# Design review of a minibinder against RpfG

The target is the cyclic di-GMP phosphodiesterase response regulator RpfG from Desulfovibrionaceae.

Target sequence: MAIGALAQREDNRVQSEVLRSLHLFAESLGNAIDAKDHCTCLHSEEVAIIAQAIGIQLELSSMETRLLHIAGHLHDIGKIGIPDSILKKDSALTDEEYQEIKLHPQLGAEIVTPVMGAVGNGEIVKVILHHHERFDGKGYPDGISGFDIPLGARIIAVADSLSAMLQNRPYRDAMEYGDAVEEIIRCAGTQFDPVIVAAFVEIKDGVHDLIQSIRGVGVAV

Starting binder sequence: MSEEEREELKEDLEEAIEEFKENVEERLEKVGPGAPKNLKIKLLFEAFADFLENALEIVDKYNLDAKDAKEVLDAGVEAFIEILEKLLR

The predicted pose of the binder on its target:
């Protein structure tokens, strides 16, 4: 009831400031988690900003884009519950280790529910829970498909994949931006919602500029 | 708001933050130092949800405008982040 009660107040000025404070909160959490996981530096911020840009292109409301942005910052918080020996492993994961990593959407949803559960009818929690569902139903944790997947989760799936493809990994150099865009297009209708992919493609040059701006500033210590 | 009311607001906020910290300590003590990090962080979020209820009472008690309400919430967020950083080490 806590944050939901504040968000339900009749005074739109107080509601707006609560949401701004939640945004700062989520940003700070995402930065702290990314700093702990060297392989995902700035990843949560990139996902939040990319998802927001796509949401704006899809004409989501100011409220909807803010909730989506917050969810982007928090989408990977459940990785706190994954052993470092698995999360930071240099070699191929076993099937059992991979099943452990697949728990992070559920763990993340559980972690944020006490604060975020009533905000926007639980949209942030739903996005975190389902951000690894696939449009074709072959994702996790529930294997839901198509429009049964929350819209914010369908948007985050594209943003998350784009950010990840553009990062260097121990096993793989970052993809070139054009190649990452082509991969997203190839996956329209399977991994990704084709409508979300189309919206991303319309703004891909602006998204490229946003990513470069984030990375060009660097991580403030 | 009068100078007296602002001093009372500051005292109420300090008390709410102290209660938040005590609530975290109590929850963490119940699960012990060996508990998984995700459980510890979930308990931190639960304690922060209780702080947000106290923050609501403060906003109502002093009829705070949006700027002052944000300052109340930000103080709690700062305390939350300090605790989080310790738990993530």
């Amino acid at each position: 009831m806590a944050i939901g009660a504040l968000a339900q107040r009749e005074d739109n000025r107080v509601q707006s400031e609560v949401l701004r404070s939640l945004h700062l909160f989520a940003e700070s959490l995402g930065n702290a988690i990314d700093a702990k996981d060297h392989c995902t530096c700035l990843h949560s911020e990139e996902v939040a900003i990319i998802a927001q840009a796509i949401g704006i292109q899809l004409e989501l409301s100011s409220m909807e884009t803010r909730l989506l942005h917050i969810a982007g910052h928090l989408h990977d918080i459940g990785k706190i519950g994954i052993p470092d020996s698995i999360l930071k492993k240099d070699s191929a994961l076993t099937d059992e280790e991979y099943q452990e990593i697949k728990l992070h959407p559920q763990l993340g949803a559980e972690i944020v529910t006490p604060v975020m559960g009533a905000v926007g009818n639980g949209e942030i929690v739903k996005v975190i829970l389902h951000h690894h569902e696939r449009f074709d139903g072959k994702g996790y944790p529930d294997g839901i498909s198509g429009f049964d997947i929350p819209l914010g989760a369908r948007i985050i799936a594209v943003a998350d994949s784009l950010s990840a493809m553009l990062q260097n990994r121990p096993y793989r150099d970052a993809m070139e931006y054009g190649d990452a865009v082509e991969e997203i297009i190839r996956c329209a209708g399977t991994q990704f919602d084709p409508v979300i992919v189309a919206a991303f493609v319309e703004i891909k040059d602006g998204v490229h500029d946003l990513i470069q701006s984030i990375r060009g500033v660097g991580v403030a210590v | 708001m009068s100078e007296e009311e602002r001093e009372e607001l500051k005292e109420d906020l300090e008390e709410a933050i102290e209660e938040f910290k005590e609530n975290v300590e109590e929850r963490l003590e119940k699960v012990g130092p060996g508990a998984p990090k995700n459980l510890k962080i979930k308990l931190l979020f639960e304690a922060f949800a209780d702080f947000l209820e106290n923050a609501l009472e403060i906003v109502d008690k002093y009829n705070l405008d949006a700027k002052d309400a944000k300052e109340v919430l930000d103080a709690g967020v700062e305390a939350f982040i300090e605790i989080l950083e310790k738990l993530l080490r």

All structures and outcomes described here are computed predictions, and none has been measured in an experiment.

Round 1. The starting binder, the first incumbent, receives I41H, A49Y and L56W in helix 2. I41 touches target I80, A49 meets target P114, and L56 lies against target L6 and R9. Predicted binding is far weaker, and the mutations are dropped. The variant cannot be placed reliably on the target. Its added rings may crowd the interface, but none can be blamed individually.

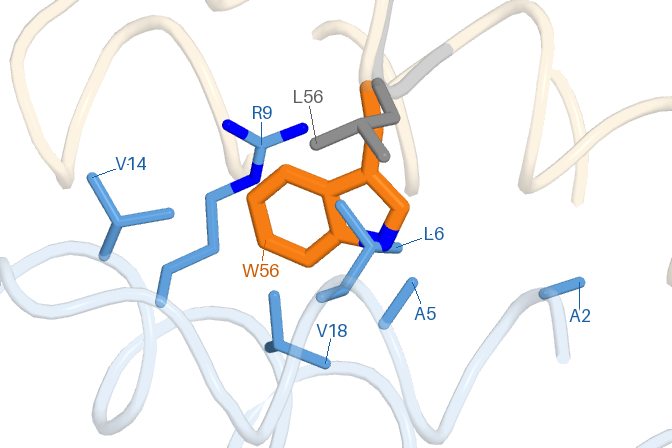
Binder L56W, overlaid on the earlier design's pose near target L6, R9 and V18, with the old side chain gray, the new one orange and target residues blue. Here and below, any dashes link polar atoms that lie close in one sampled model; only those that persist from model to model count as bonds in the text.

Round 2. K42S, F48H and I81A alter binder residues that contact target I111, F25, and S28 with L29, respectively. The set is computed to be unfavorable and is discarded. No dependable binding mode emerges, so lost nonpolar contact is only a plausible explanation.

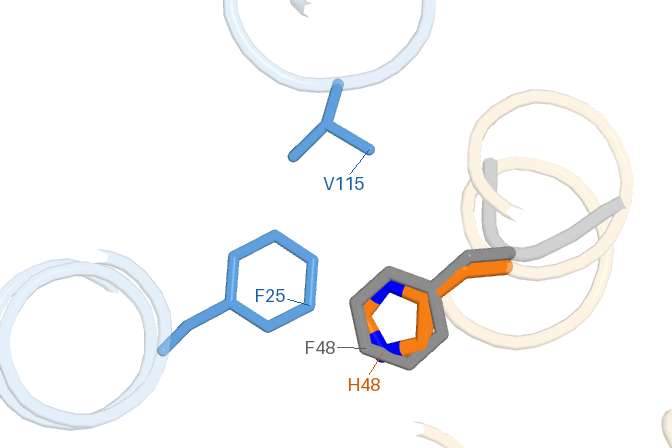
Binder F48H beside target F25 and V115.

Round 3. The binder takes K42A, L73V and F80Y. The original residues rest on target I111, on V18 and S21, and on F25 and L29, respectively. Predicted affinity decreases, and the starting design stays. The complex is again uncertain; shorter side chains could leave gaps, or the tyrosine hydroxyl could sit poorly among nonpolar neighbors.

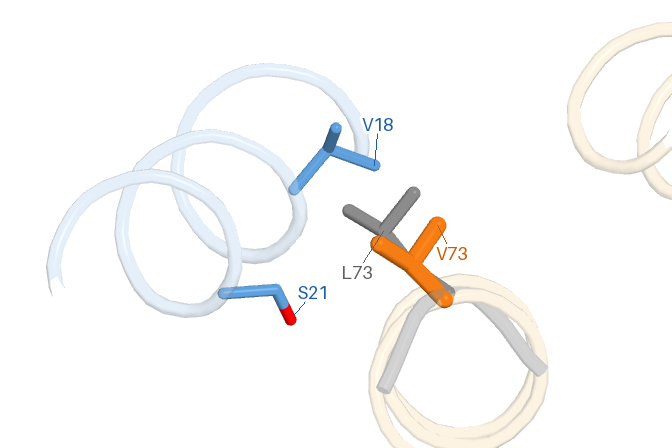
Binder L73V with target V18 and S21.

Round 4. N38Y changes a helix 2 residue that sits against target I80 and G81. The mutation is predicted to be helpful and is carried forward. Tyrosine keeps those contacts, reaches target L107 and I111, and hydrogen bonds to target E110. A ring with a polar tip probably suits this patch, where nonpolar side chains adjoin an acidic one.

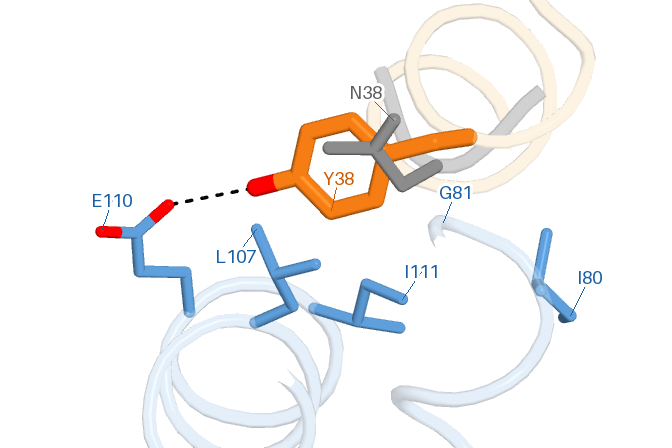
Binder N38Y among target I80, G81, L107, E110 and I111.

Round 5. Farther along helix 2, L52Y replaces a leucine that touches target I3. Predicted binding is stronger, making this the incumbent. The tyrosine lies against target L22 and V115 and hydrogen bonds to target S21, while binder D74 gains contact with target L24. The likely benefit is a longer side chain that covers hydrophobic surface and finds a partner for its hydroxyl.

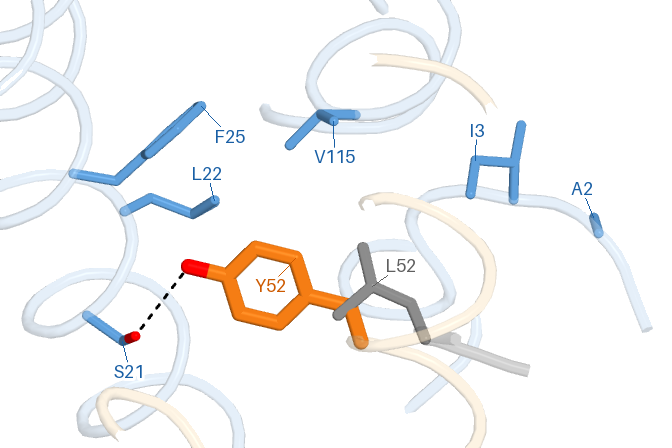
Binder L52Y with target I3, S21, L22 and V115.

Round 6. L73N and I81F both fall in helix 3. L73 contacts target E17 and V18 and has a backbone hydrogen bond with target S21; I81 touches target S28. Predicted affinity decreases sharply, and neither is kept. N73 bonds to target S21 but gives up the leucine's other contacts, and binder Y52 loses target L22 and its bond to S21. F81 spreads across target F25, S28 and L29. Lost hydrophobic contact, displacement by the larger ring, or both may be responsible.

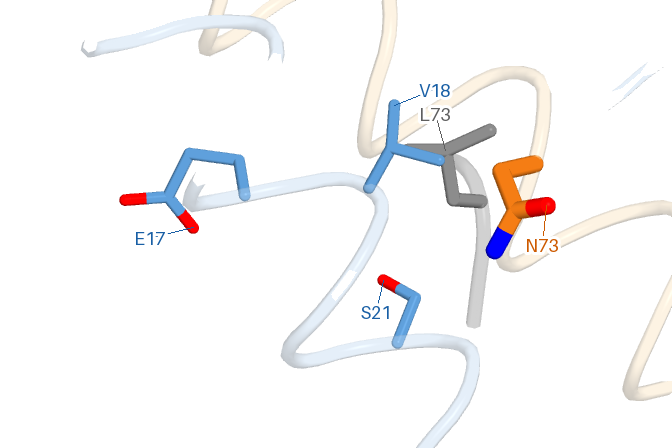
Binder L73N near target E17, V18 and S21.

Round 7. The binder receives D74P and I81T. D74 hydrogen bonds to target S21 and touches L24, while I81 meets target S28. The pair is predicted to be harmful, so the incumbent stands. P74 only grazes target S21, and T81 scarcely reaches target S28. Proline cannot replace the aspartate's hydrogen bond and may distort helix 3, though the smaller threonine could also contribute.

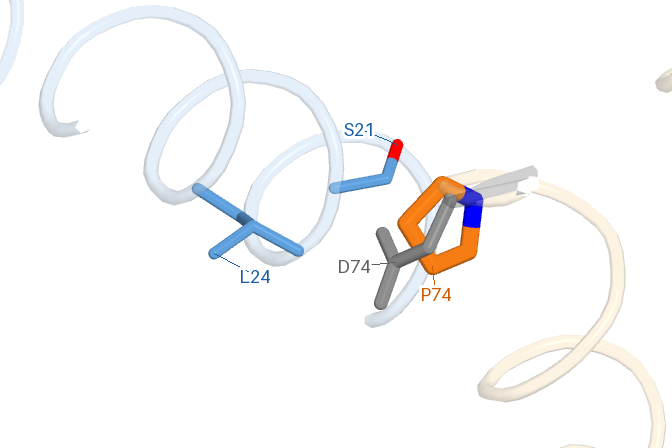
Binder D74P beside target S21 and L24.

Round 8. K37R and L56F are made in helix 2. K37 sits near the like charge of target K36, and L56 now only brushes target R9, V14 and V18. The combination is computed to be favorable and is adopted. R37 remains near target K36 but adds a salt bridge to target D84, and F56 settles against target A2 and L6. Either gain could explain the result, which comes despite binder Y52 losing its hydrogen bond to target S21.

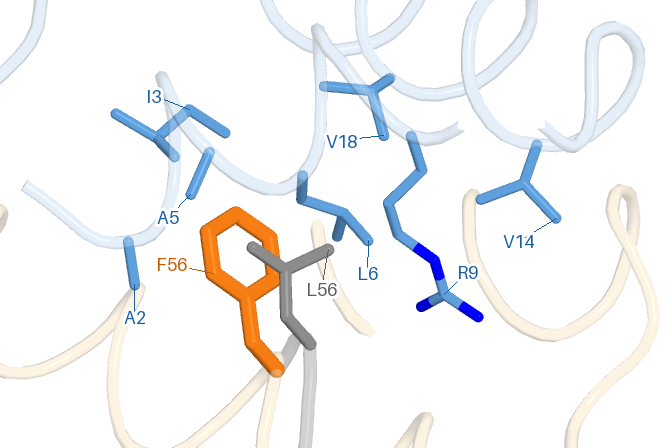
Binder L56F with target A2, L6, R9, V14 and V18.

Round 9. The reversion Y38N is combined with E53Q and V77L. Y38 contacts target G81, L107 and I111 and bonds to E110; E53 touches target A2, and V77 in helix 3 touches target F25. Predicted binding is weaker, and the set is dropped. N38 retains only target G81, Q53 still meets target A2, and L77 adds target L24. Elsewhere, contacts with target L22, L24 and L29 are lost, suggesting that the bulkier leucine may disturb its neighbors.

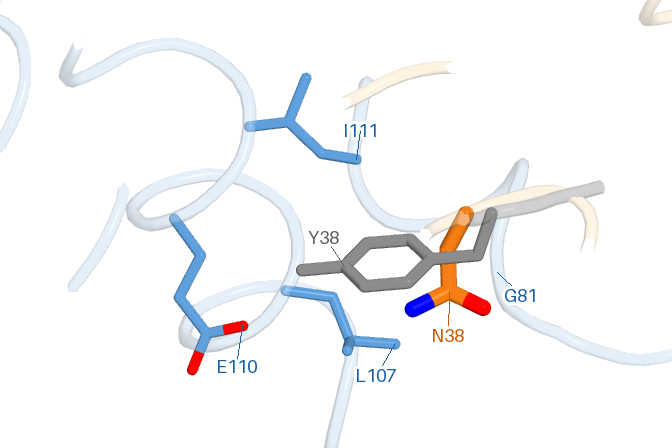
Binder Y38N near target G81, L107, E110 and I111.

Round 10. Y38N and E53Q are made again from the same incumbent, now with I41V, at a helix 2 position touching target I80. Predicted affinity increases, and all three are retained. N38 meets target G81 and I111, V41 keeps target I80, and Q53 keeps target A2. Binder K42 and F45 regain target I111 and P114, respectively, perhaps because valine lets the helix settle closer. The contrast with round 9 could reflect adding I41V, omitting V77L, or both.

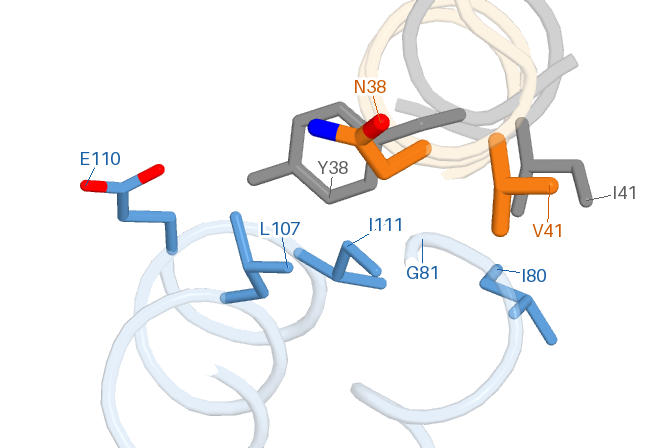
Binder Y38N and I41V with target I80, G81, L107, E110 and I111.

Round 11. F45S replaces a helix 2 ring surrounded by target F25, L29, I77, I111, V112, P114 and V115. The mutation is computed to be strongly unfavorable and is not kept. Serine hydrogen bonds to the backbone of target I111 and touches P114, but leaves most of this hydrophobic pocket vacant. In this incumbent, the new bond apparently cannot make up for the ring.

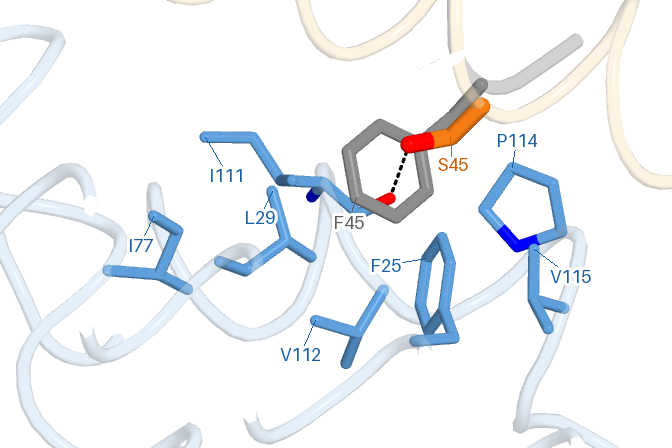
Binder F45S amid target F25, L29, I77, I111, V112, P114 and V115.

Round 12. L39E and V59I in helix 2 accompany K70R in helix 3. Neither L39 nor V59 touches the target consistently, whereas K70 lies along target E17, R20 and S21. Together they are predicted to be helpful, and the variant becomes the incumbent. R70 preserves the lysine's contacts and forms a salt bridge with target E17. That charge pairing is a plausible cause, although E39 and I59, still without lasting contacts, could act indirectly.

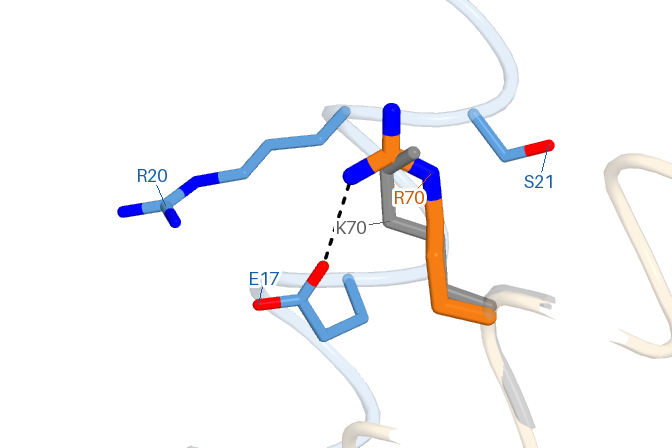
Binder K70R alongside target E17, R20 and S21.

Round 13. The binder takes R37M, F45S and R70N. R37 is close to target K36, F45 fills the pocket between target F25 and I111, and R70 pairs with target E17. Predicted binding is stronger, and all three go forward. M37 just reaches target I80 and removes the like-charge pairing. N70 gives up the salt bridge but still touches target E17 and hydrogen bonds to R20. S45 makes the same contacts as in round 11, while binder A49 gains target P114 and V115. Less repulsion near target K36 and R20 may offset the missing ring, but the contacts do not fully explain the reversal.

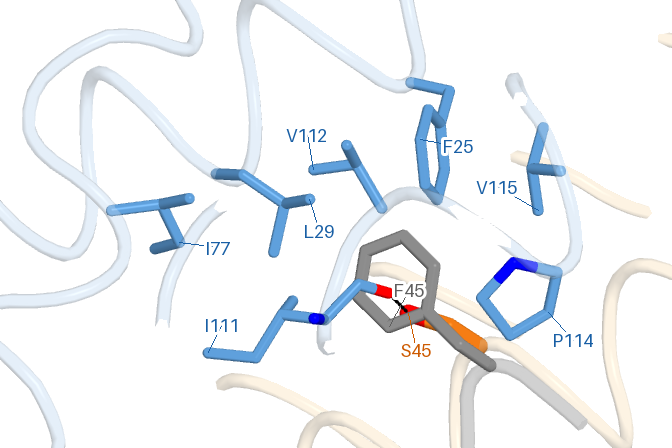
Binder F45S with target F25, L29, I111, P114 and V115.

Round 14. L84V shortens a helix 3 residue resting on target L29. Predicted affinity decreases, so leucine stays. Valine still reaches target L29, but binder A49 loses target V115 as binder N38 gains target I111. These shifts give no clear explanation; valine's lower preference for helices may play a part.

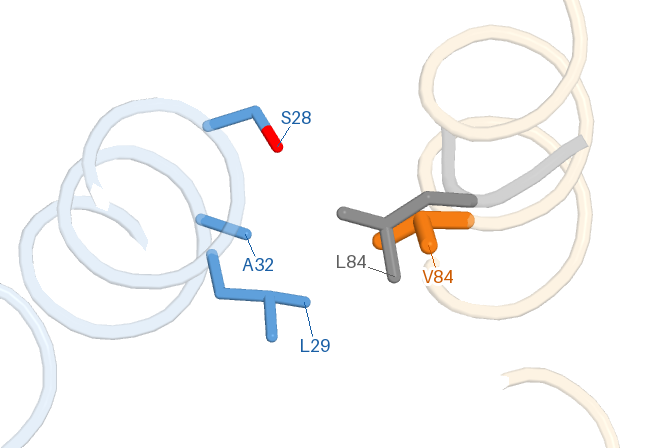
Binder L84V near target S28, L29 and A32.

Round 15. F56N replaces the binder ring that contacts target I3, L6 and V18. Predicted binding is essentially unchanged, and the incumbent keeps F56. Asparagine holds only target L6, while binder A69 and L73 pick up target V14 and V18, respectively. These helix 3 contacts may compensate for the smaller side chain.

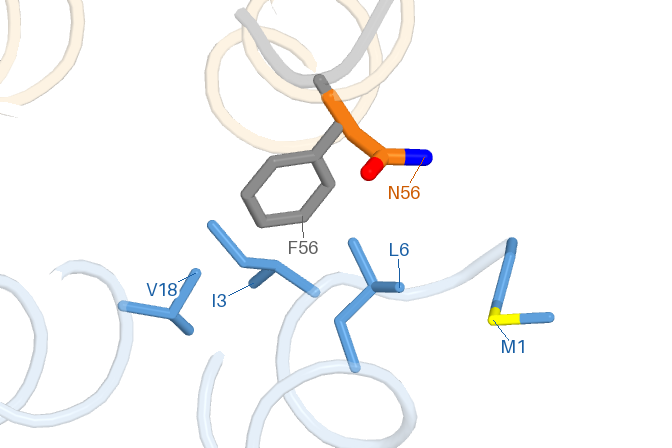
Binder F56N with target M1, I3, L6 and V18.

Round 16. Q53I changes a helix 2 glutamine that now hydrogen bonds to the backbone of target M1. The mutation is predicted to be harmless but brings no gain, and it is not adopted. Isoleucine loses the bond and makes only glancing contact with target M1. A bond to a potentially mobile chain end probably contributes little.

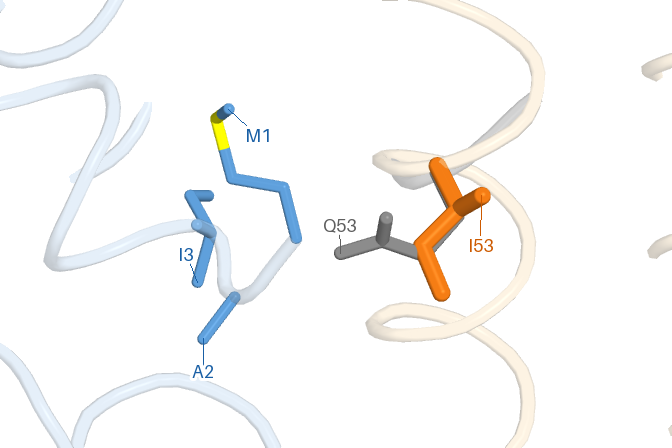
Binder Q53I beside target M1, A2 and I3.

Round 17. K42M replaces a helix 2 lysine lying against target E110 and I111. Predicted affinity stays about level, and K42 remains. Methionine contacts target I111 and P114, while binder V41 loses target I80. This looks like an even exchange of contacts, with little dependence on the lysine's charge.

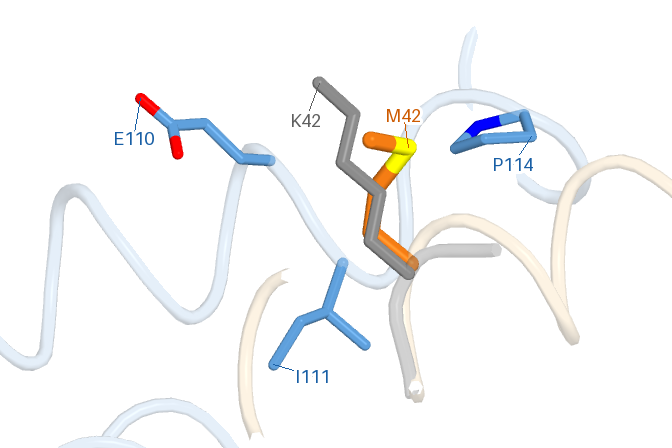
Binder K42M with target E110, I111 and P114.

The best design overall is the incumbent from round 13, with a confidently modelled interface and far stronger predicted binding than the start. It carries K37M, L39E, I41V, F45S, L52Y, E53Q, L56F, V59I and K70N, with position 38 back at asparagine.

Final binder sequence: MSEEEREELKEDLEEAIEEFKENVEERLEKVGPGAPMNEKVKLLSEAFADFYQNAFEIIDKYNLDAKDANEVLDAGVEAFIEILEKLLR

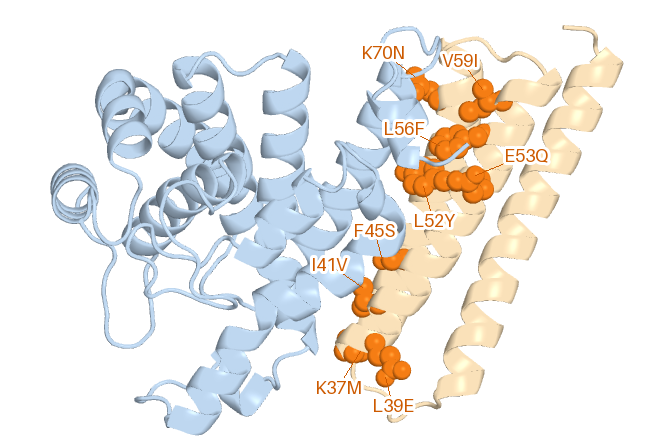
The whole final complex, with the target pale blue, the binder pale orange and side chains that differ from the start as orange spheres.

Against this target, the predictions favor a largely nonpolar face on binder helices 2 and 3, with polar partners for target R13, R20 and S21. The best-supported retained mutation is tyrosine at binder position 52, which covers target I3, L22 and V115 and can hydrogen bond to S21. Tyrosine at binder position 38 also helps alone, though asparagine serves alongside V41 and Q53. On helix 3, binder L73, V77, F80, I81 and L84 follow the target helix from E17 to L29, while binder N70 and D74 engage target R20. Leucine is favored over valine at 84; the other helix 3 preferences rest on combined mutations.

The predictions also favor the combination that leaves binder positions 37 and 70 uncharged near target K36 and R20. Binder position 45 prefers phenylalanine when changed alone, and serine is accepted only in the variant that also carries M37 and N70. Binder positions 42, 53 and 56 each tolerate a change of chemistry in the final design. The combinations predicted to weaken binding suggest avoiding several new rings at once on helix 2, proline at 74, and smaller or more polar residues at 48, 73 and 81.